Side-chain swaps in an antibody Fv against a ThsB protein

The target was the Thoeris protein ThsB, a TIR-like domain-containing protein from Cohnella.

Target sequence, possibly a single domain: MKLTNQLHRHYNLYLSCAWNYNSMNKDLHDLLGAREDFRYRSIYLSPQHAVFQTNDERKIYESIRSKIKFCDAVIMLCGVYSNYSRWINKEIIACKDELNIPLIAVQRFDANRTSQVMKENADVIVNWQADEIIAAIIQHANKK

Starting Fv, with heavy chain (HC) and light chain (LC) each numbered sequentially: VH: EVKLLESGPGLVAPSESLSITCTISGFSLKKRGVSWIRQPPGKGLEWLGVIYRLGRKDFNSLFKSRLSITRDNSKSQVFLEMDSLQTDDTAMYYCAKLEYGRGFKYWGQGTSVTVSS VL: EIVMTQSPKFMSTSIGDRVNITCKATQNIYEYLTWYQQKPGQSPQALIFLASKRFTGVPARFTGSGSGTDFTLTINNVKSEDLADYFCLQNDLAPLTFGSGTKLEIK

A model of the two together, with the target as the first chain:
């Protein structure tokens, strides 16, 4: 696959619920949006979604899985797990155990904050730089 | 059914090397990593290191210069090698399956290693 | 690396009692704390994950609490089969680290 075709491709990206931390999803969009040659659509669970208010583990999993199923990659934010571990674990299971969807972990914080669960499951861990994130998306999403 | 089984030499002379094999079944090494943990007699547990599902590794800094962790995915085996053994390396050695941030649910039965002349 | 300070090191108790075992981390590990039971001659058995959630099959008398740096395992209505060593594990950051252990004896 030629690099030019891969850059013009429209990527469907699942944004982990971890990006809801301090509205860092906006920061991600600003970072990637500065690259006019990279096209993507974000798929995510809105903060108001019922999965954040239920104890039904199966319903949570199926809601997450249904969103990830149609994505080219899952983009995770490292270092902010305490309020999201329940959902992050299900995102990981859906993409790595069931669906075989690339998991790209982004280190915005110090590398010493990258959790064992991210090291265990991520296909790649990248720094908070648009070029690194985009290259990882292109490389891993086109290995289908 | 997830199972792990350690196989090691039992007795090792000081300054020699240790090699232990963890044979797994019920999961794929391509999908889940394996950690090594040891327990000296009458003492607590010491985490030694890990090989993640994609082959990346982390080591306990106290042992890093002496440890090697490798695997053979086709044989469902993980290997621990440790150099320059001393008597205080005497311990029960375990392998354990990684669980999605849940610690270790599945452990092997362990293999006893004694370092003695 | 994260040091886990576990206390007490030794506890002698009676059947029916309530026992608290604590682990304290040198830094925030959120809820990434796992509790283990180890009976003599056996491999560790997992009790609690994510600080407070029981693994399937673990009796309800075992409960975990805490977050951040301070964690507690509570054993309610202690039974004779609870004679064991108990350990915490932080599994937030590699290198993973265990507490030093608590030996529980039944009078």
């Amino acid at each position: 696959m030629k690099l030019t075709n891969q850059l013009h491709r429209h990527y469907n990206l699942y944004l982990s619920c971890a990006w809801n931390y301090n509205s860092m999803n906006k920061d991600l969009h600003d970072l990637l949006g500065a690259r006019e040659d990279f096209r993507y659509r974000s798929i995510y669970l809105s903060p108001q979604h019922a999965v954040f208010q239920t104890n039904d583990e199966r319903k949570i999993y199926e809601s997450i899985r249904s969103k990830i199923k149609f994505c080219d990659a899952v983009i995770m934010l490292c270092g902010v797990y305490s309020n999201y571990s329940r959902w992050i674990n299900k995102e990981i299971i859906a993409c790595k155990d069931e669906l075989n969807i690339p998991l790209i972990a982004v280190q915005r914080f110090d590398a010493n904050r990258t959790s064992q669960v991210m090291k265990e499951n991520a296909d790649v861990i990248v720094n908070w730089q648009a070029d690194e994130i985009i290259a990882a998306i292109i490389q891993h999403a086109n290995k289908k | 059914e997830v199972k792990l089984l350690e196989s090691g030499p039992g007795l090792v002379a000081p300054s020699e090397s240790l090699s232990i094999t963890c044979t797994i079944s019920g999961f794929s090494l391509k999908k889940r990593g394996v950690s090594w943990i040891r327990q000296p007699p009458g003492k607590g547990l010491e985490w030694l290191g890990v090989i993640y599902r994609l082959g990346r590794k982390d080591f306990n800094s106290l042992f890093k210069s002496r440890l090697s962790i490798t695997r053979d995915n086709s044989k469902s085996q993980v290997f621990l090698e440790m150099d320059s053994l001393q008597t205080d390396d005497t311990a029960m050695y375990y392998c354990a399956k990684l669980e999605y941030g849940r610690g270790f649910k599945y452990w092997g039965q362990g293999t006893s290693v004694t370092v003695s002349s | 690396e994260i040091v886990m300070t576990q206390s007490p090191k030794f506890m002698s108790t009676s059947i029916g009692d309530r026992v608290n075992i604590t682990c304290k981390a040198t830094q925030n590990i959120y809820e990434y704390l796992t509790w283990y039971q180890q009976k003599p001659g056996q491999s560790p058995q997992a009790l609690i994950f994510l600080a407070s959630k029981r693994f399937t099959g673990v009796p309800a008398r075992f409960t975990g609490s805490g977050s951040g740096t301070d964690f507690t395992l509570t054993i309610n209505n202690v039974k004779s089969e609870d004679l064991a060593d108990y350990f915490c594990l932080q599994n937030d950051l590699a290198p993973l680290t265990f507490g030093s252990g608590t030996k529980l004896e039944i009078k």

Nothing here was measured experimentally; all structures and binding effects were computational predictions.

The first variant carried HC D58->T, replacing a CDR-H2 aspartate that formed a salt bridge with target K119. The swap was expected to weaken the complex greatly relative to the starting design, which remained the baseline, the best design so far. The variant could not be placed reliably on the target. Threonine has no charge to pair with lysine, so loss of the salt bridge was the likely cause.

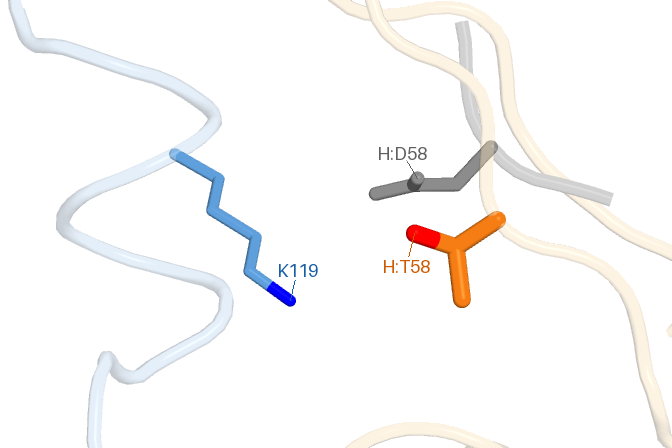
HC D58->T beside target K119, with the old side chain in gray, the new one in orange and the target residue in blue. Dashes in these pictures mark polar contacts in a single prediction; the text counts only contacts that most of the models share.

The next variant combined HC R32->H + HC R53->D. HC R32 formed a salt bridge with target D97 and a hydrogen bond with N121. HC R53 paired with target D123 and bonded to the N121 backbone, although it lay near the like-charged K96. Modeling suggested much looser binding than the baseline, with no dependable binding geometry. Removing positive partners of the target's aspartates probably outweighed any relief of repulsion, but the effects of the two swaps could not be separated.

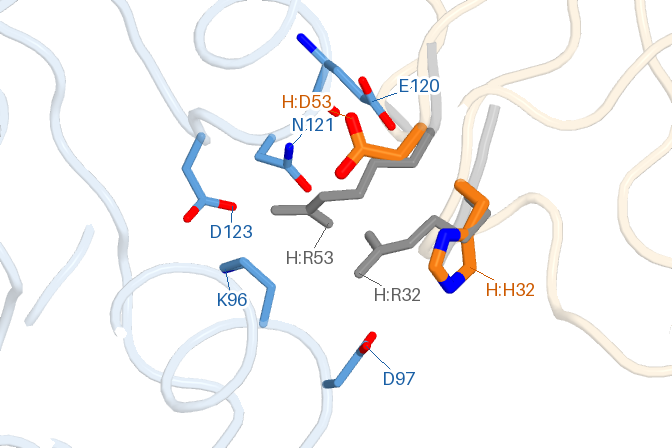
HC R32->H + HC R53->D, overlaid on the baseline pose, with target K96, D97, E120, N121 and D123.

In HC D58->N + HC E99->D, the partner of target K119 became an amide, and a CDR-H3 glutamate without any consistent target contact was shortened. Predicted affinity was far lower than before, and the arrangement of the complex was uncertain. Asparagine resembles aspartate in shape but is neutral, which again pointed to the charge at HC 58, although this variant alone could not clear the other swap.

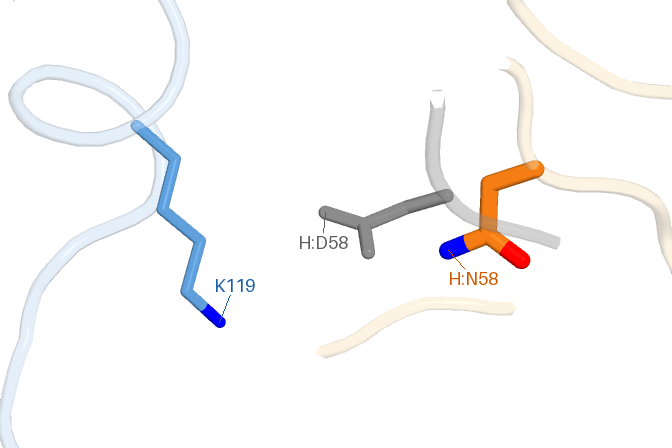
HC D58->N beside target K119.

LC A94->Q lengthened a CDR-L3 residue that made no persistent contact with the target. Upon this swap, the complex was predicted to form more readily, and the variant became the baseline. The glutamine hydrogen-bonded to target Q116 and K119, apparently reaching polar groups that a methyl group could not engage. Elsewhere, backbone hydrogen bonds appeared from HC Y100 to target N121 and from HC G101 to target E120.

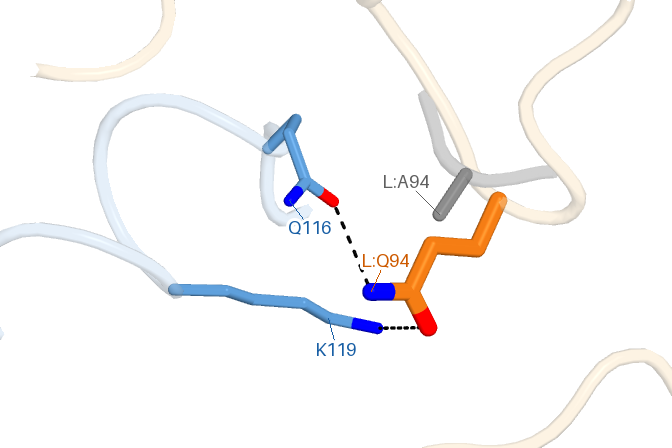
LC A94->Q with target Q116 and K119.

In the same loop, LC L96->R replaced a leucine that rested against target Q116. The computed interface bound far worse, and the swap was dropped. No trustworthy structure emerged to show why, but a long, charged side chain may have been hard to accommodate in a space suited to a compact, nonpolar one.

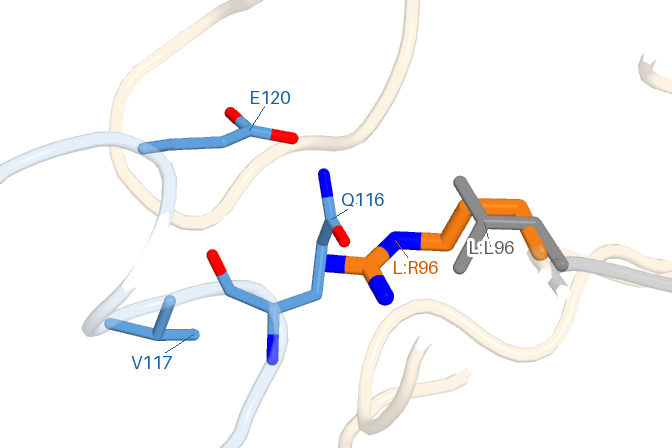
LC L96->R, overlaid on the baseline pose, with target Q116, V117 and E120.

LC N91->D altered a CDR-L3 asparagine that only grazed target Q116. This swap was expected to weaken the complex severely, and it left the antibody without a well-defined position on the target. Because the two side chains are nearly the same size, the likely problem was the added negative charge or the loss of a hydrogen-bond donor.

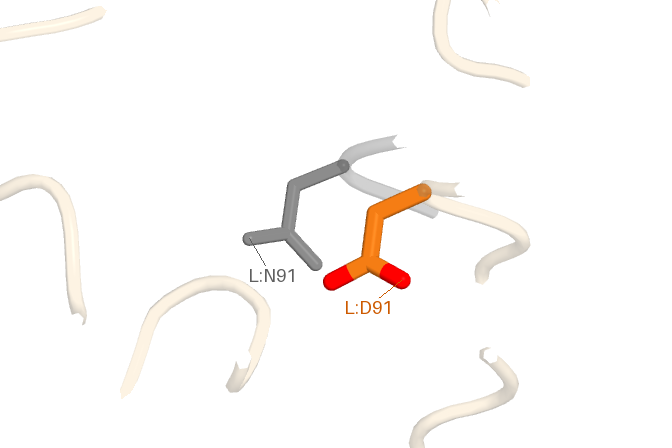
Close-up of LC N91->D.

Next came LC D92->Y, at a CDR-L3 residue whose backbone hydrogen-bonded to the backbone of target Q116. The modeled complex suggested much tighter binding than the baseline, and the swap was carried forward alongside LC Q94. The backbone bond survived, while the new ring lay against target Y81 and S115. Further packing appeared from HC Y100 and HC R102 to target I93, and from LC L50 to target N89. Tyrosine probably covered surface that the short aspartate had left unused.

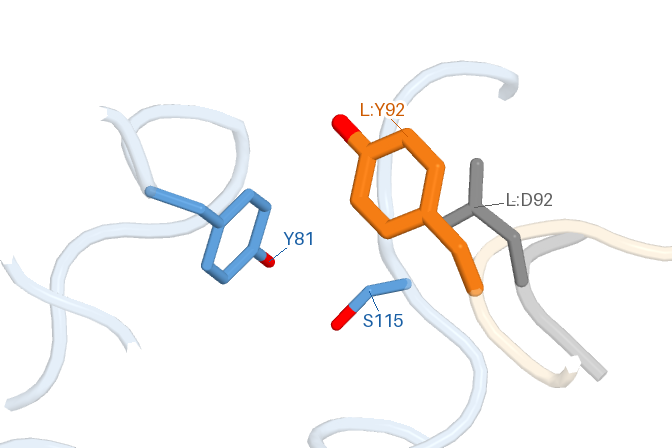
LC D92->Y with target Y81 and S115.

HC Y100->R + LC K53->D changed both chains. HC Y100, in CDR-H3, touched target I93, K96 and D97, hydrogen-bonded to D97, and bonded through its backbone to N121. LC K53, in CDR-L2, paired with target E57 but sat near the positive R86. The model suggested higher affinity than before, and both swaps entered the baseline.

HC R100 formed a salt bridge with target D97, a hydrogen bond with N121 and backbone bonds with N89 and E120, while lying along I92, I93, K96 and N121. LC D53 gave up target E57 but formed a salt bridge with R86. Each swap plausibly improved the match of charges, so neither could take sole credit.

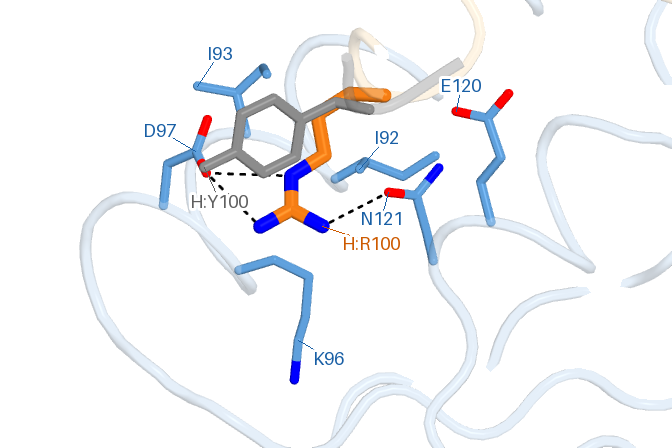
HC Y100->R among target I92, I93, K96, D97, E120 and N121.

LC N91->T returned to the asparagine at the fringe of target Q116. The complex was predicted to form about as readily as before, so the baseline kept asparagine. Threonine made similarly faint contact. Its tolerance, set against the result for aspartate, suggested that this position suited a small, neutral, polar side chain.

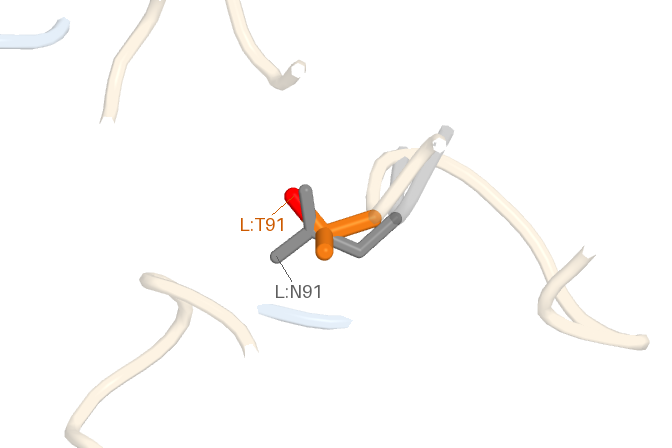
Close-up of LC N91->T.

HC D58->L + HC L98->Y replaced both the partner of target K119 and a CDR-H3 leucine that leaned on target E120. For this variant, the modeled interface bound far worse, and no reliable pose was found. Losing the aspartate's charge could have been enough, as in the first variant, so the effect of the bulkier tyrosine remained unknown.

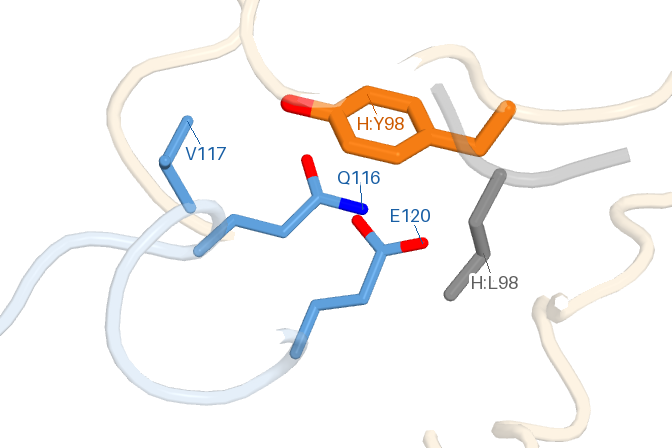
HC L98->Y with target Q116, V117 and E120.

HC L98->R changed only the leucine beside target E120. The swap was expected to weaken the complex greatly. The arginine did form a salt bridge with target E120 and touched Q116. However, HC R100 lost its backbone bond to target E120, HC R53 its bond to the target A122 backbone, and LC L50 its packing with target N89. The larger residue seemed to buy its ion pair at the cost of the surrounding fit.

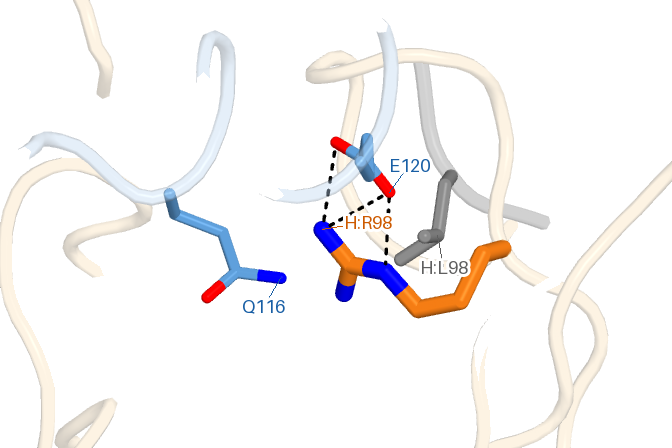
HC L98->R with target Q116 and E120.

HC R100->W put a large aromatic group in place of the arginine that paired with target D97 and contacted N89, I92, I93, K96, E120 and N121. The model suggested lower affinity than before, and arginine stayed. Tryptophan merely rested against target D97. Although LC Y32 gained a hydrogen bond to target N89, the salt bridges from HC R32 to target D97 and from LC D53 to target R86 disappeared. A rigid, neutral ring was apparently a poor substitute for a flexible chain with a positive tip.

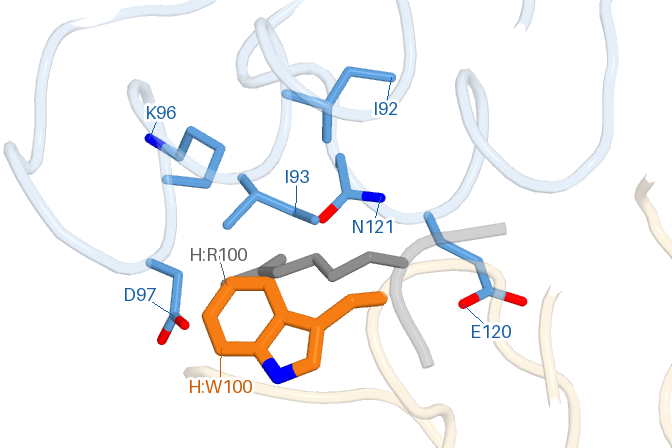
HC R100->W among target I92, I93, K96, D97, E120 and N121.

HC E99->D was then tried alone, at a glutamate that only brushed target E120. Upon this swap, the complex was predicted to form more readily, and the variant became the baseline. The aspartate's contact was just as marginal, so the contacts did not explain the gain. The result suggested that HC D58->N had been the harmful member of the earlier pair, although the baseline had since changed.

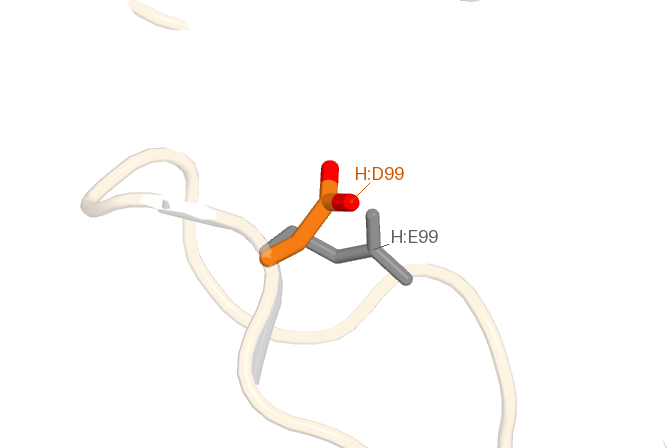
Close-up of HC E99->D.

LC Y30->G removed a CDR-L1 ring that lay against target Y81 and S82. The computed interface bound worse, and tyrosine was retained. Glycine scarcely reached target S85, while LC E31 lost its hydrogen bond to that serine and LC D53 its packing with target R86. The ring probably supplied contact surface, and glycine's flexibility may also have unsettled the loop.

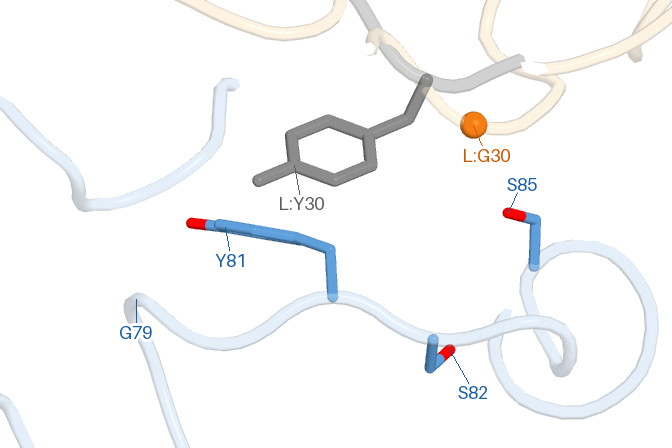
LC Y30->G with target G79, Y81, S82 and S85.

HC Y52->I exchanged a CDR-H2 tyrosine that sat against target K119 and E120. The modeled complex suggested far looser binding than the baseline. Isoleucine kept only the contact with target E120. HC R56 now touched target K119, but the salt bridge from HC D58 to that lysine was lost, as was packing between LC L93 and target R113. The flat ring may have held the lysine in position for its ion pair.

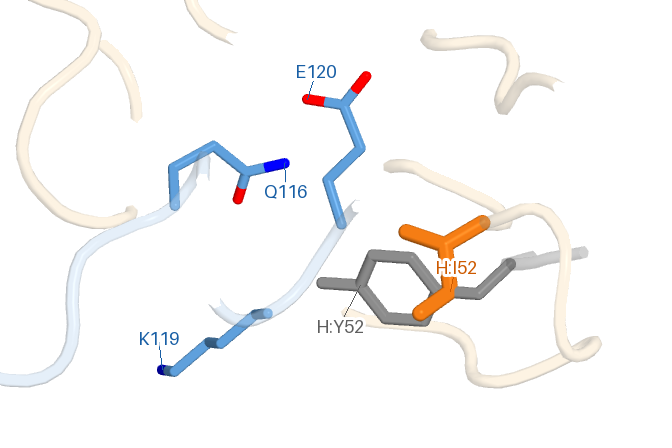
HC Y52->I with target Q116, K119 and E120.

HC L54->D + HC G101->F altered a CDR-H2 leucine in contact with target D123 and a CDR-H3 glycine whose backbone bonded to target E120. Predicted affinity was much lower than before, and neither swap was kept. HC D54 hardly contacted target D123, while HC F101 met target N89, I93 and V117 but lacked the backbone bond. Despite new hydrogen bonds elsewhere, HC R100 lost its contacts with target N89 and I92, and HC R102 its packing with N89. Repulsion between the aspartates, crowding by the ring, or both could have been responsible.

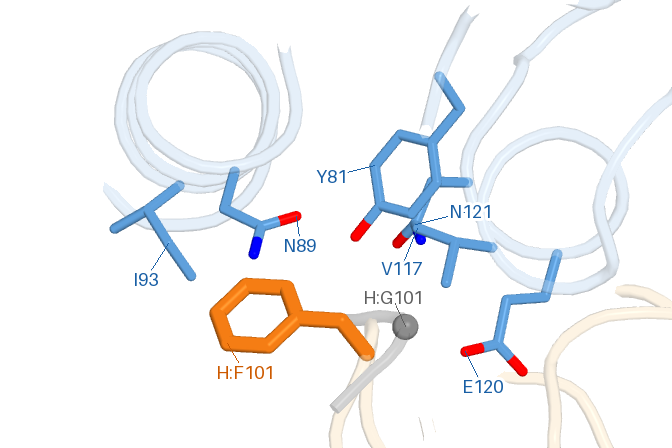
HC G101->F with target Y81, N89, I93, V117, E120 and N121.

The best design overall carried HC E99->D + HC Y100->R + LC K53->D + LC D92->Y + LC A94->Q. It was predicted to bind far better than the starting Fv, and its interface was modeled with confidence.

Final sequence: VH: EVKLLESGPGLVAPSESLSITCTISGFSLKKRGVSWIRQPPGKGLEWLGVIYRLGRKDFNSLFKSRLSITRDNSKSQVFLEMDSLQTDDTAMYYCAKLDRGRGFKYWGQGTSVTVSS VL: EIVMTQSPKFMSTSIGDRVNITCKATQNIYEYLTWYQQKPGQSPQALIFLASDRFTGVPARFTGSGSGTDFTLTINNVKSEDLADYFCLQNYLQPLTFGSGTKLEIK

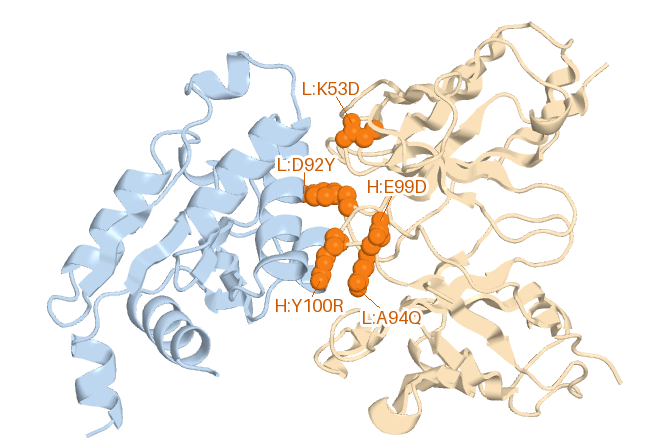
The whole final complex, with the target in pale blue, the antibody in pale orange and the side chains that differ from the start as orange spheres.

Taken together, the predictions favored a binder that met the target's charges with opposite ones: aspartate at HC 58 for target K119, arginines at HC 32 and HC 100 for target D97, arginine at HC 53 for target D123, and aspartate at LC 53 for target R86. They also favored tyrosines at LC 30 and LC 92 around target Y81, and at HC 52 against target K119 and E120. Glutamine at LC 94 and leucine at LC 96 suited target Q116, while leucine at HC 98 and the glycine backbone at HC 101 engaged target E120. Aspartate was preferred to glutamate at HC 99, for reasons that remained unclear.

The predictions disfavored neutralizing HC 58, removing the rings at HC 52 or LC 30, and placing tryptophan at HC 100, aspartate at LC 91, or arginine at LC 96 or HC 98. In general, they rewarded a new contact when it added to the surrounding network without displacing it.